Engineer: The target is a type II toxin-antitoxin system RelE/ParE family toxin from Sphingomonas: MAQLEDIYDYTFRRWGVKQADTYSDSLLDAIERIAARQVPWRAVAADIGVDGYFCRSGAHFIYWRVSDGTVRVVAILHQQMHQLDRVRQAFADEP

The starting nanobody, numbered sequentially along its chain, is: EVQLQASGGGLVQAGGSLRLSCAASGSVLRRNIMAWYRQSPGKERELVAKSLEGFRRYADSVKGRFTISNDAAKNTVDLQMNSLKPEDTAVYYCNAILLTVPRGGGPPEQVWGQGTQVTVSS

This is the structural model for those sequences.
Amino acid sequence: MAQLEDIYDYTFRRWGVKQADTYSDSLLDAIERIAARQVPWRAVAADIGVDGYFCRSGAHFIYWRVSDGTVRVVAILHQQMHQLDRVRQAFADEP
Amino acid sequence: EVQLQASGGGLVQAGGSLRLSCAASGSVLRRNIMAWYRQSPGKERELVAKSLEGFRRYADSVKGRFTISNDAAKNTVDLQMNSLKPEDTAVYYCNAILLTVPRGGGPPEQVWGQGTQVTVSS
Repeated sequence: MAQLEDIYDYTFRRWGVKQADTYSDSLLDAIERIAARQVPWRAVAADIGVDGYFCRSGAHFIYWRVSDGTVRVVAILHQQMHQLDRVRQAFADEP
Repeated sequence: EVQLQASGGGLVQAGGSLRLSCAASGSVLRRNIMAWYRQSPGKERELVAKSLEGFRRYADSVKGRFTISNDAAKNTVDLQMNSLKPEDTAVYYCNAILLTVPRGGGPPEQVWGQGTQVTVSS
């Protein structure tokens, strides 16, 4: 999960290890809540042409699809970077 | 269904190393949150390390000394423990939080392995 590593590194360089740990743990907690259906599952817009969902966690949007009944996170994009092209590319790159 | 088997514990002198392994059935390692916990006598179980698809998180008390990793060939999640201290003495448990979407809601399924004893002598 390269996006999680990038988010950790950025947060660490900007605010230090405590904030990087706390924020990264919050993203993992959000993924757990997504799988438990404890957050709203918002469908990615149909005009993007992907079968996926998203929600907000902090300053990021988490995008996922369901494969064989299992949540697969395809991207974690900063709120300033969640554009149609980036979302489309993330779902295309996910194997 | 999903089963986890922890192994690799033992007695080691302070400063030594051990490698714990958690064997999993199926493809559970690839898509789920894998973790190691430990429990010392008289204390609550505490997180040691957690991973999701290569992203890793560690308790402060083990940073720089322990490394969690996946071994795809053996289908295991391993915990390499270096520079062991008597305070690391505990029963170590592996855990998976399954990202399978439960029908009808509810918390994610958790699977626990049997514990493996690690004893660090001074």

Analyst: All structures and outcomes here are computed predictions, untested by experiment.

Engineer: The first trial is R57S/T100L. The binder's Arg57, in CDR2, forms a salt bridge with target Asp25, while Thr100, in CDR3, grazes Ala35, Gly69 and Thr70. What happens?

Analyst: The modelled interface is about the same, so the starting design stays. Ser57 hydrogen-bonds to Asp25, and Leu100 rests against Gly69. Binder Lys50 gains a salt bridge to Asp29 while Lys63 loses one to Asp21, so the changes may cancel.

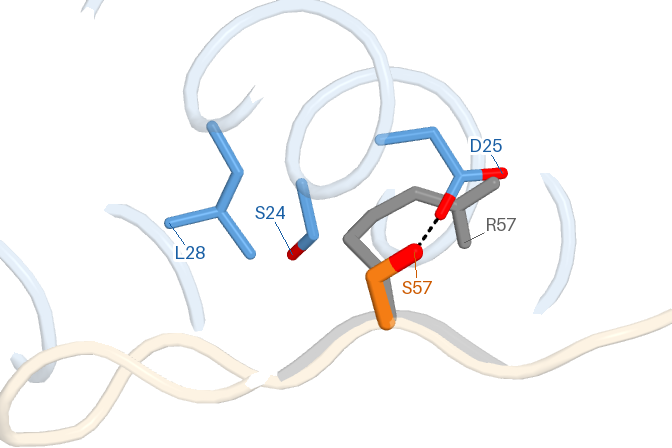
R57S near target Ser24, Asp25 and Leu28, with the old binder overlaid on the new pose: old side chain gray, new orange, target residues blue. Here and below, any dashes link polar atoms that lie close in one sampled model; some don't hold up in repeat predictions, and the text doesn't count them.

Engineer: What about L99D/G105D, both in CDR3? Leu99 packs against target Ile31 and Ala35 and makes a backbone hydrogen bond with Val71. Gly105 only brushes Ala36.

Analyst: The modelled interface deteriorates, and no reliable pose emerges. Burying a carboxylate against those nonpolar residues would be costly, though Asp105 may contribute too.

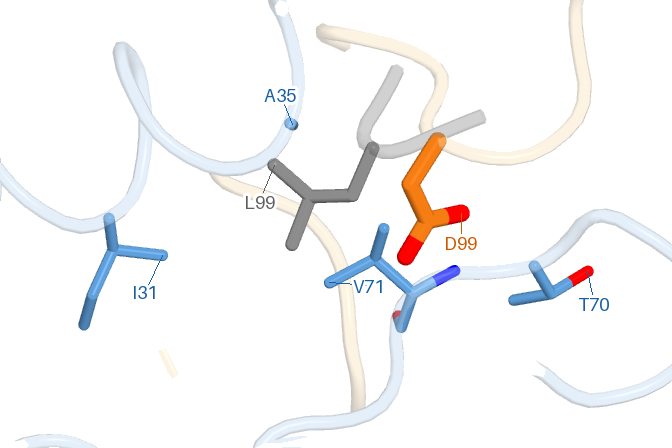
L99D beside target Ile31, Ala35, Thr70 and Val71.

Engineer: Next is K50V/P107V. Lys50, in CDR2, lies against target Leu28 and pairs with Glu32, while Pro107, in CDR3, hardly reaches Ala36.

Analyst: This pair makes the modelled interface deteriorate, leaving its placement uncertain. Valine lacks lysine's reach and charge, which may matter beside an acidic helix, and replacing proline could loosen the loop.

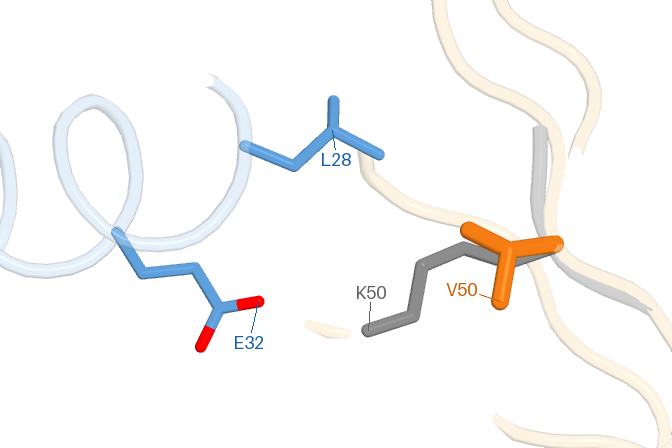
K50V on the earlier pose, with target Leu28 and Glu32.

Engineer: And R56F/G105L? Arg56, in CDR2, just skims target Glu5, as Gly105 does Ala36.

Analyst: The modelled interface deteriorates, with no dependable pose. Such faint contacts don't explain the result.

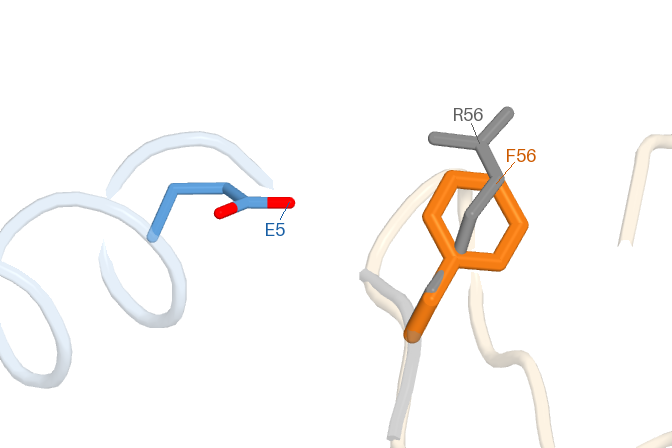
R56F on the earlier pose, near target Glu5.

Engineer: I97T/P102N changes CDR3, where Ile97 leans on target Glu32 and Pro102 grazes Ala35. How does it fare?

Analyst: The modelled interface improves, making this the best design so far. Thr97 still meets Glu32, while Asn102 makes a backbone hydrogen bond with Ala35 and packs against Ala36. Binder Val101 reaches Val66 and Arg57 hydrogen-bonds to Ser24, although Lys50 loses its Glu32 salt bridge. Unlike proline, asparagine has a backbone NH to donate, and threonine may suit a charged neighbour better than isoleucine. Either substitution could be responsible.

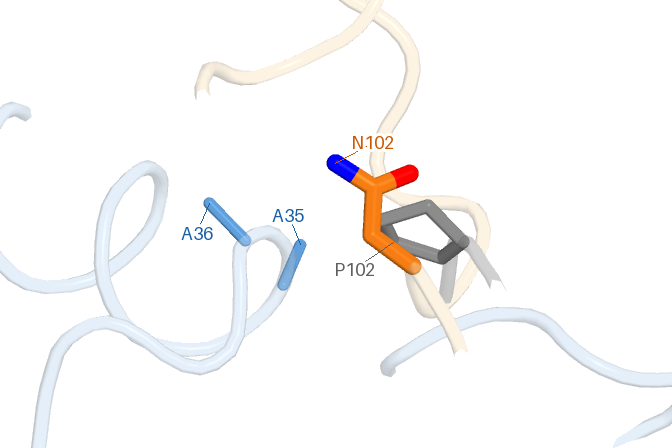
P102N with target Ala35 and Ala36.

Engineer: Building on that, what does G54Y/T97S do? Gly54, in CDR2, barely meets target Glu5, and Thr97 sits against Glu32.

Analyst: The modelled interface deteriorates sharply, and the binder has no convincing placement. Tyrosine may crowd the start of the target's first helix, while serine gives up a methyl group beside Glu32.

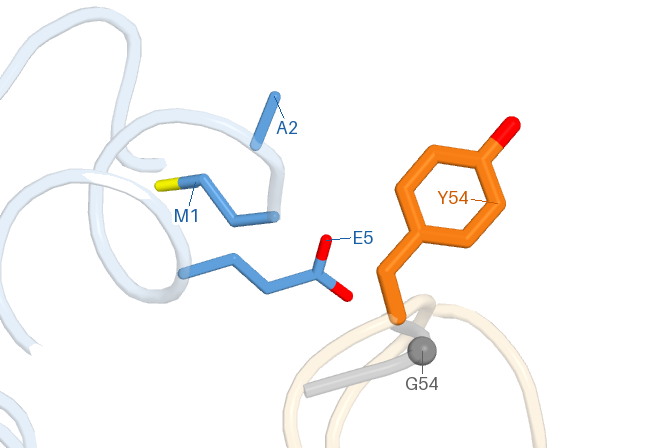
G54Y on the earlier pose, near target Met1, Ala2 and Glu5.

Engineer: Consider R31E/R57M. Arg31, in CDR1, touches target Arg72 despite their like charges. Arg57 now forms salt bridges with Asp21 and Asp25 and a hydrogen bond with Ser24.

Analyst: There is a large deterioration in the modelled interface. Glu31 does form a salt bridge with Arg72, but Met57 merely rests on Asp25, and the binder's Lys50 and Phe55 lose contact with Leu28 and Glu5, respectively. Arginine's polar bonds may go without adequate replacement, despite some gains elsewhere.

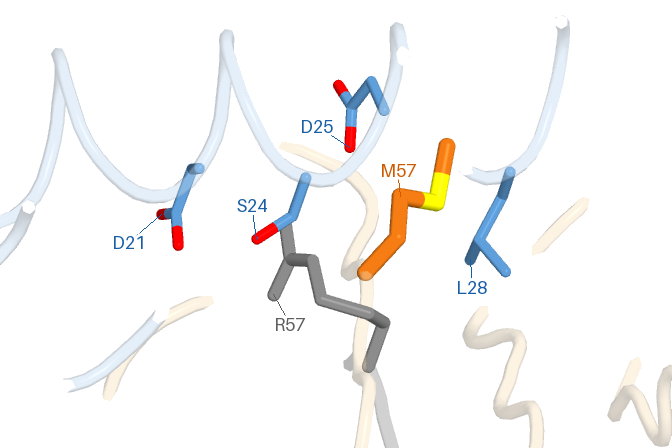
R57M among target Asp21, Ser24, Asp25 and Leu28.

Engineer: How about K50R/G54S? Lys50 currently packs against target Leu28, and Gly54 skims Glu5.

Analyst: The modelled interface is essentially unchanged, so neither is kept. Arg50 retains Leu28 and forms salt bridges with Asp25, Asp29 and Glu32. Ser54 hydrogen-bonds to Glu5, while Arg57 loses its bond to Ser24. The new bonds may only just repay the cost of displacing water.

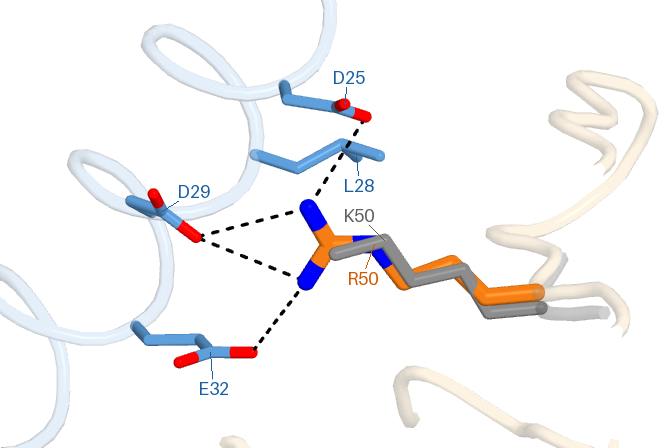
K50R with target Asp25, Leu28, Asp29 and Glu32.

Engineer: Then comes R57Y/L99Y. Arg57 engages target Asp21, Ser24 and Asp25, while Leu99 contacts Ile31, Ala35 and the Val71 backbone.

Analyst: The modelled interface deteriorates severely, without a trustworthy pose. Tyrosine may be too bulky for leucine's place between helix and strand, and position 57 loses its charge at the same time.

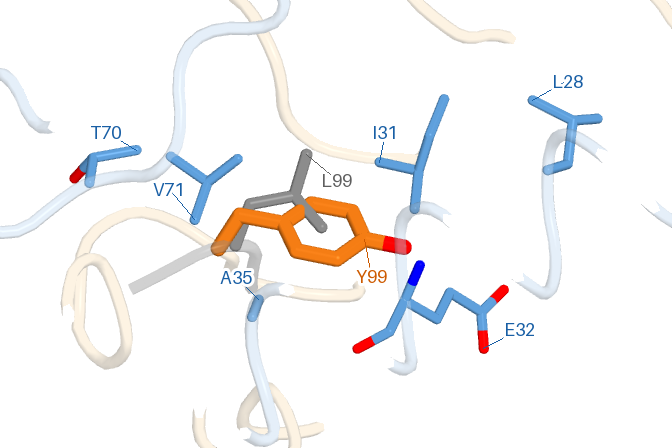
L99Y on the earlier pose, with target Leu28, Ile31, Glu32, Ala35 and Val71.

Engineer: What of F55M/G105A? Phe55, in CDR2, packs against target Leu4, Glu5, Tyr8, Ser24 and Leu28. Gly105 brushes Ala36 and Arg37.

Analyst: A steep deterioration of the modelled interface follows. Met55 keeps Leu4, Ser24 and Leu28 and adds Leu27, but loses Glu5 and Tyr8. Ala105 makes no lasting contact. A flat ring probably fills the space between these helices better than a flexible chain, though losing glycine could also strain CDR3.

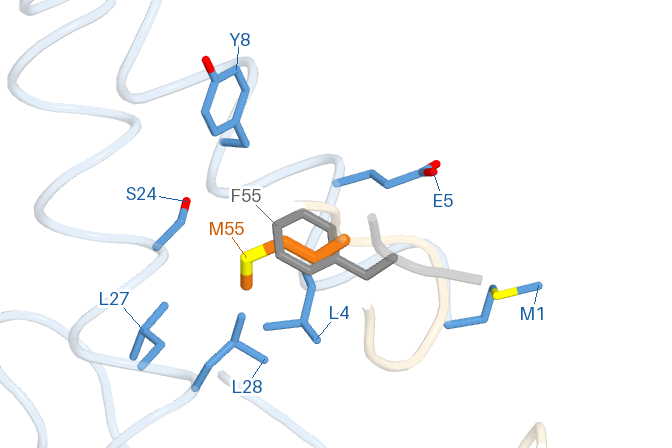
F55M among target Leu4, Glu5, Tyr8, Ser24, Leu27 and Leu28.

Engineer: Take L52A/R57K. Leu52, in CDR2, rests on target Leu28, and Arg57 bonds with Asp21, Ser24 and Asp25.

Analyst: The modelled interface deteriorates greatly, and the pose is unresolved. Lysine preserves the charge but may not reproduce arginine's bonding, while alanine would leave Leu28 less covered.

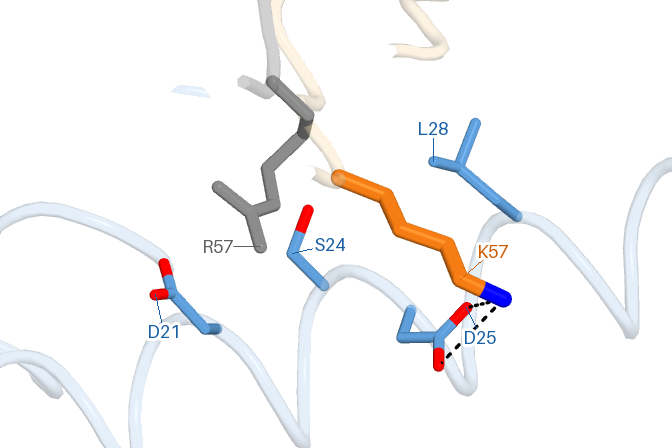
R57K near target Asp21, Ser24, Asp25 and Leu28.

Engineer: And G54M/L99V? Gly54 lies just by target Glu5, while Leu99 meets Ile31, Ala35 and the Val71 backbone.

Analyst: Together they make the modelled interface deteriorate heavily, with no credible pose. Valine may be too short to fill leucine's space, or methionine too large for position 54.

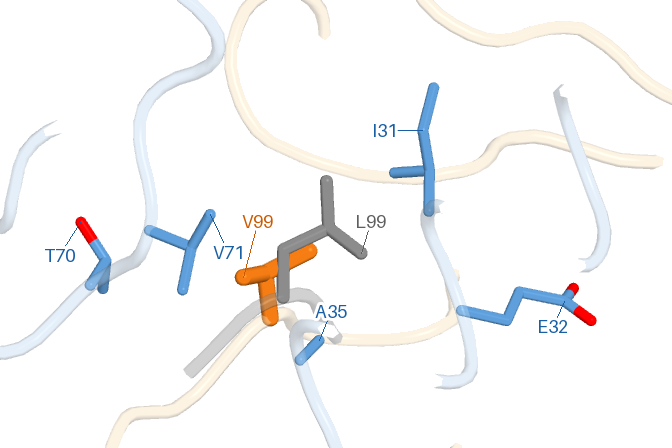
L99V beside target Ile31, Glu32, Ala35, Thr70 and Val71.

Engineer: R31Y/N102P restores the original proline. Arg31 touches target Arg72, and Asn102 contacts Ala36 and bonds to the Ala35 backbone. What results?

Analyst: The modelled interface deteriorates. Tyr31 still lies against Arg72, but Pro102 only grazes Ala35, and binder Val101 loses Val66. That supports a role for the backbone bond at 102, although Tyr31 clouds the comparison.

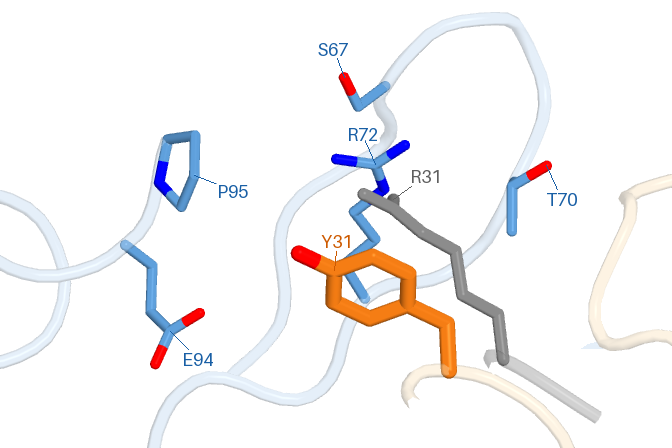
R31Y near target Ser67, Thr70 and Arg72.

Engineer: What about R31N/P108Y? Arg31 sits against target Arg72, and Pro108, in CDR3, against Glu32 and Ala36.

Analyst: Here the modelled interface deteriorates. Asn31 keeps Arg72 and hydrogen-bonds to the Val71 backbone, while Tyr108 adds Arg33 to proline's contacts. These gains don't explain the outcome; perhaps proline helps shape the loop.

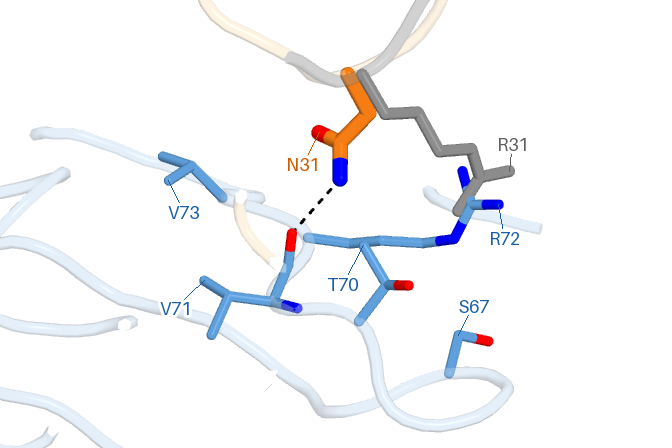
R31N with target Thr70, Val71 and Arg72.

Engineer: Next, F55T/P108V. Phe55 spans target Leu4, Glu5, Tyr8, Ser24 and Leu28, and Pro108 covers Glu32 and Ala36.

Analyst: The result is a deterioration of the modelled interface. Thr55 retains only Leu4 and Leu28, and Val108 trades Glu32 for Ala35. As with methionine, losing the ring and its Tyr8 contact is a plausible cause, though Val108 may share the cost.

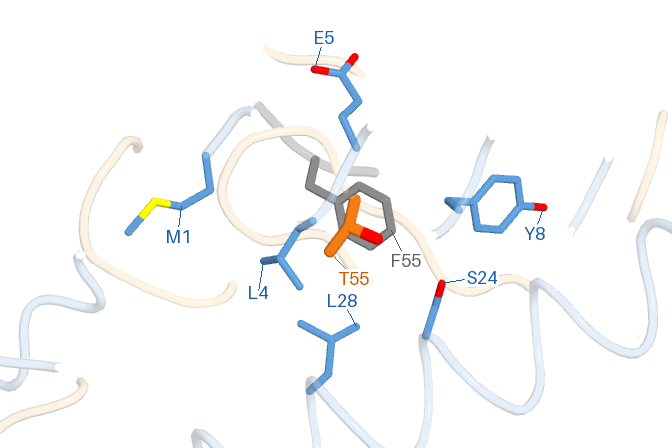
F55T among target Leu4, Glu5, Tyr8, Ser24 and Leu28.

Engineer: How does K50R/R57L do? Lys50 lies on target Leu28, while Arg57 pairs with Asp21 and Asp25 and hydrogen-bonds to Ser24.

Analyst: The modelled interface improves, and this becomes the best design so far. Arg50 forms salt bridges with Asp25, Asp29 and Glu32, and Leu57 packs against Tyr8, Ser24, Asp25 and Leu28. Binder Ile33 also reaches Leu28. Arg50 brought no gain alongside Ser54, which points to Leu57 or the combination. Arg50 may take over pairing with Asp25 while leucine extends the nonpolar patch in a way Met57 did not.

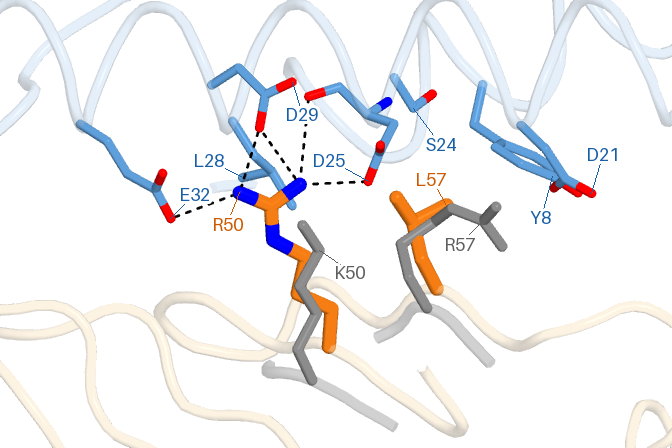
K50R/R57L with target Tyr8, Ser24, Asp25, Leu28, Asp29 and Glu32.

Engineer: From there, what does R31T/G54S do? Arg31 now forms a salt bridge with target Asp68 and touches Thr70. Gly54 still skims Glu5.

Analyst: The modelled interface holds about level, so the best design so far stands. Thr31 only brushes Thr70 and Arg72, while Ser54 again hydrogen-bonds to Glu5. That bond may offset the lost salt bridge, or both may matter little.

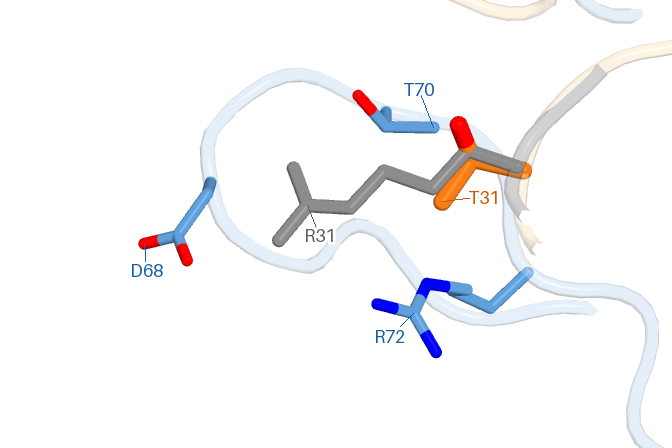
R31T near target Asp68, Thr70 and Arg72.

Engineer: And R30N/L52K? Arg30, in CDR1, has no stable target contact, and Leu52 packs against target Leu28.

Analyst: The modelled interface deteriorates drastically, with no reliable placement. Putting lysine's charge against a nonpolar patch is the likelier cause, though an indirect effect of Asn30 remains possible.

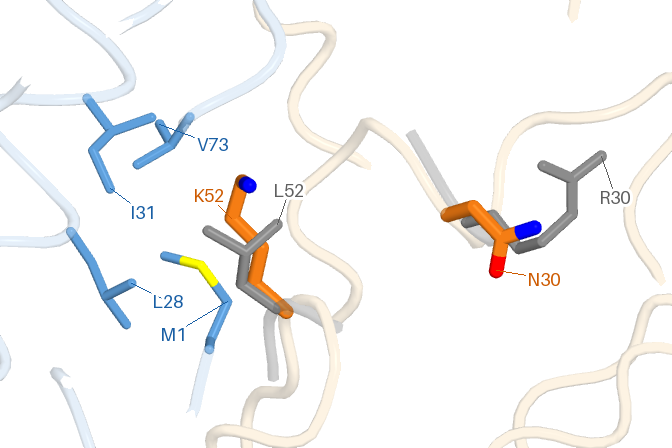
R30N/L52K on the earlier pose, with target Met1, Leu28, Ile31 and Val73.

Engineer: Which design comes out best overall?

Analyst: The one carrying K50R/R57L/I97T/P102N. Its modelled interface improves greatly on the start, though the prediction is only moderately confident. Its sequence is: EVQLQASGGGLVQAGGSLRLSCAASGSVLRRNIMAWYRQSPGKERELVARSLEGFRLYADSVKGRFTISNDAAKNTVDLQMNSLKPEDTAVYYCNATLLTVNRGGGPPEQVWGQGTQVTVSS

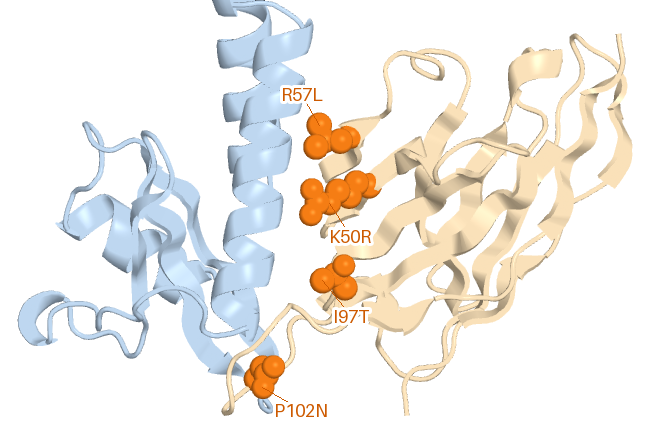
The whole final complex, target pale blue and binder pale orange, with side chains that differ from the start as orange spheres.

Engineer: So what does this target want from a binder?

Analyst: The predictions favor nonpolar cover around target Leu28 and the neighbouring Leu4 and Tyr8, supplied by an aromatic ring at binder position 55 and leucines at 52 and 57. Beside that patch, they favor arginine at 50, reaching the target's Asp25, Asp29 and Glu32, with the binder's Thr97 also hydrogen-bonding to Glu32.

In CDR3, they favor leucine at 99 against target Ile31 and Ala35, valine at 101 against Trp41 and Val66, and proline at 108. Backbone hydrogen bonds from binder positions 99, 101 and 102 to target Val71, Gly69 and Ala35 appear to anchor the loop.

They disfavor charge or shorter side chains at 52 and 99, tyrosine at 99, loss of the ring at 55, bulk at 54, proline at 102 and replacement of Gly105. Because substitutions came in pairs, each individual preference is an inference, and added hydrogen bonds or salt bridges do not by themselves guarantee a better modelled interface.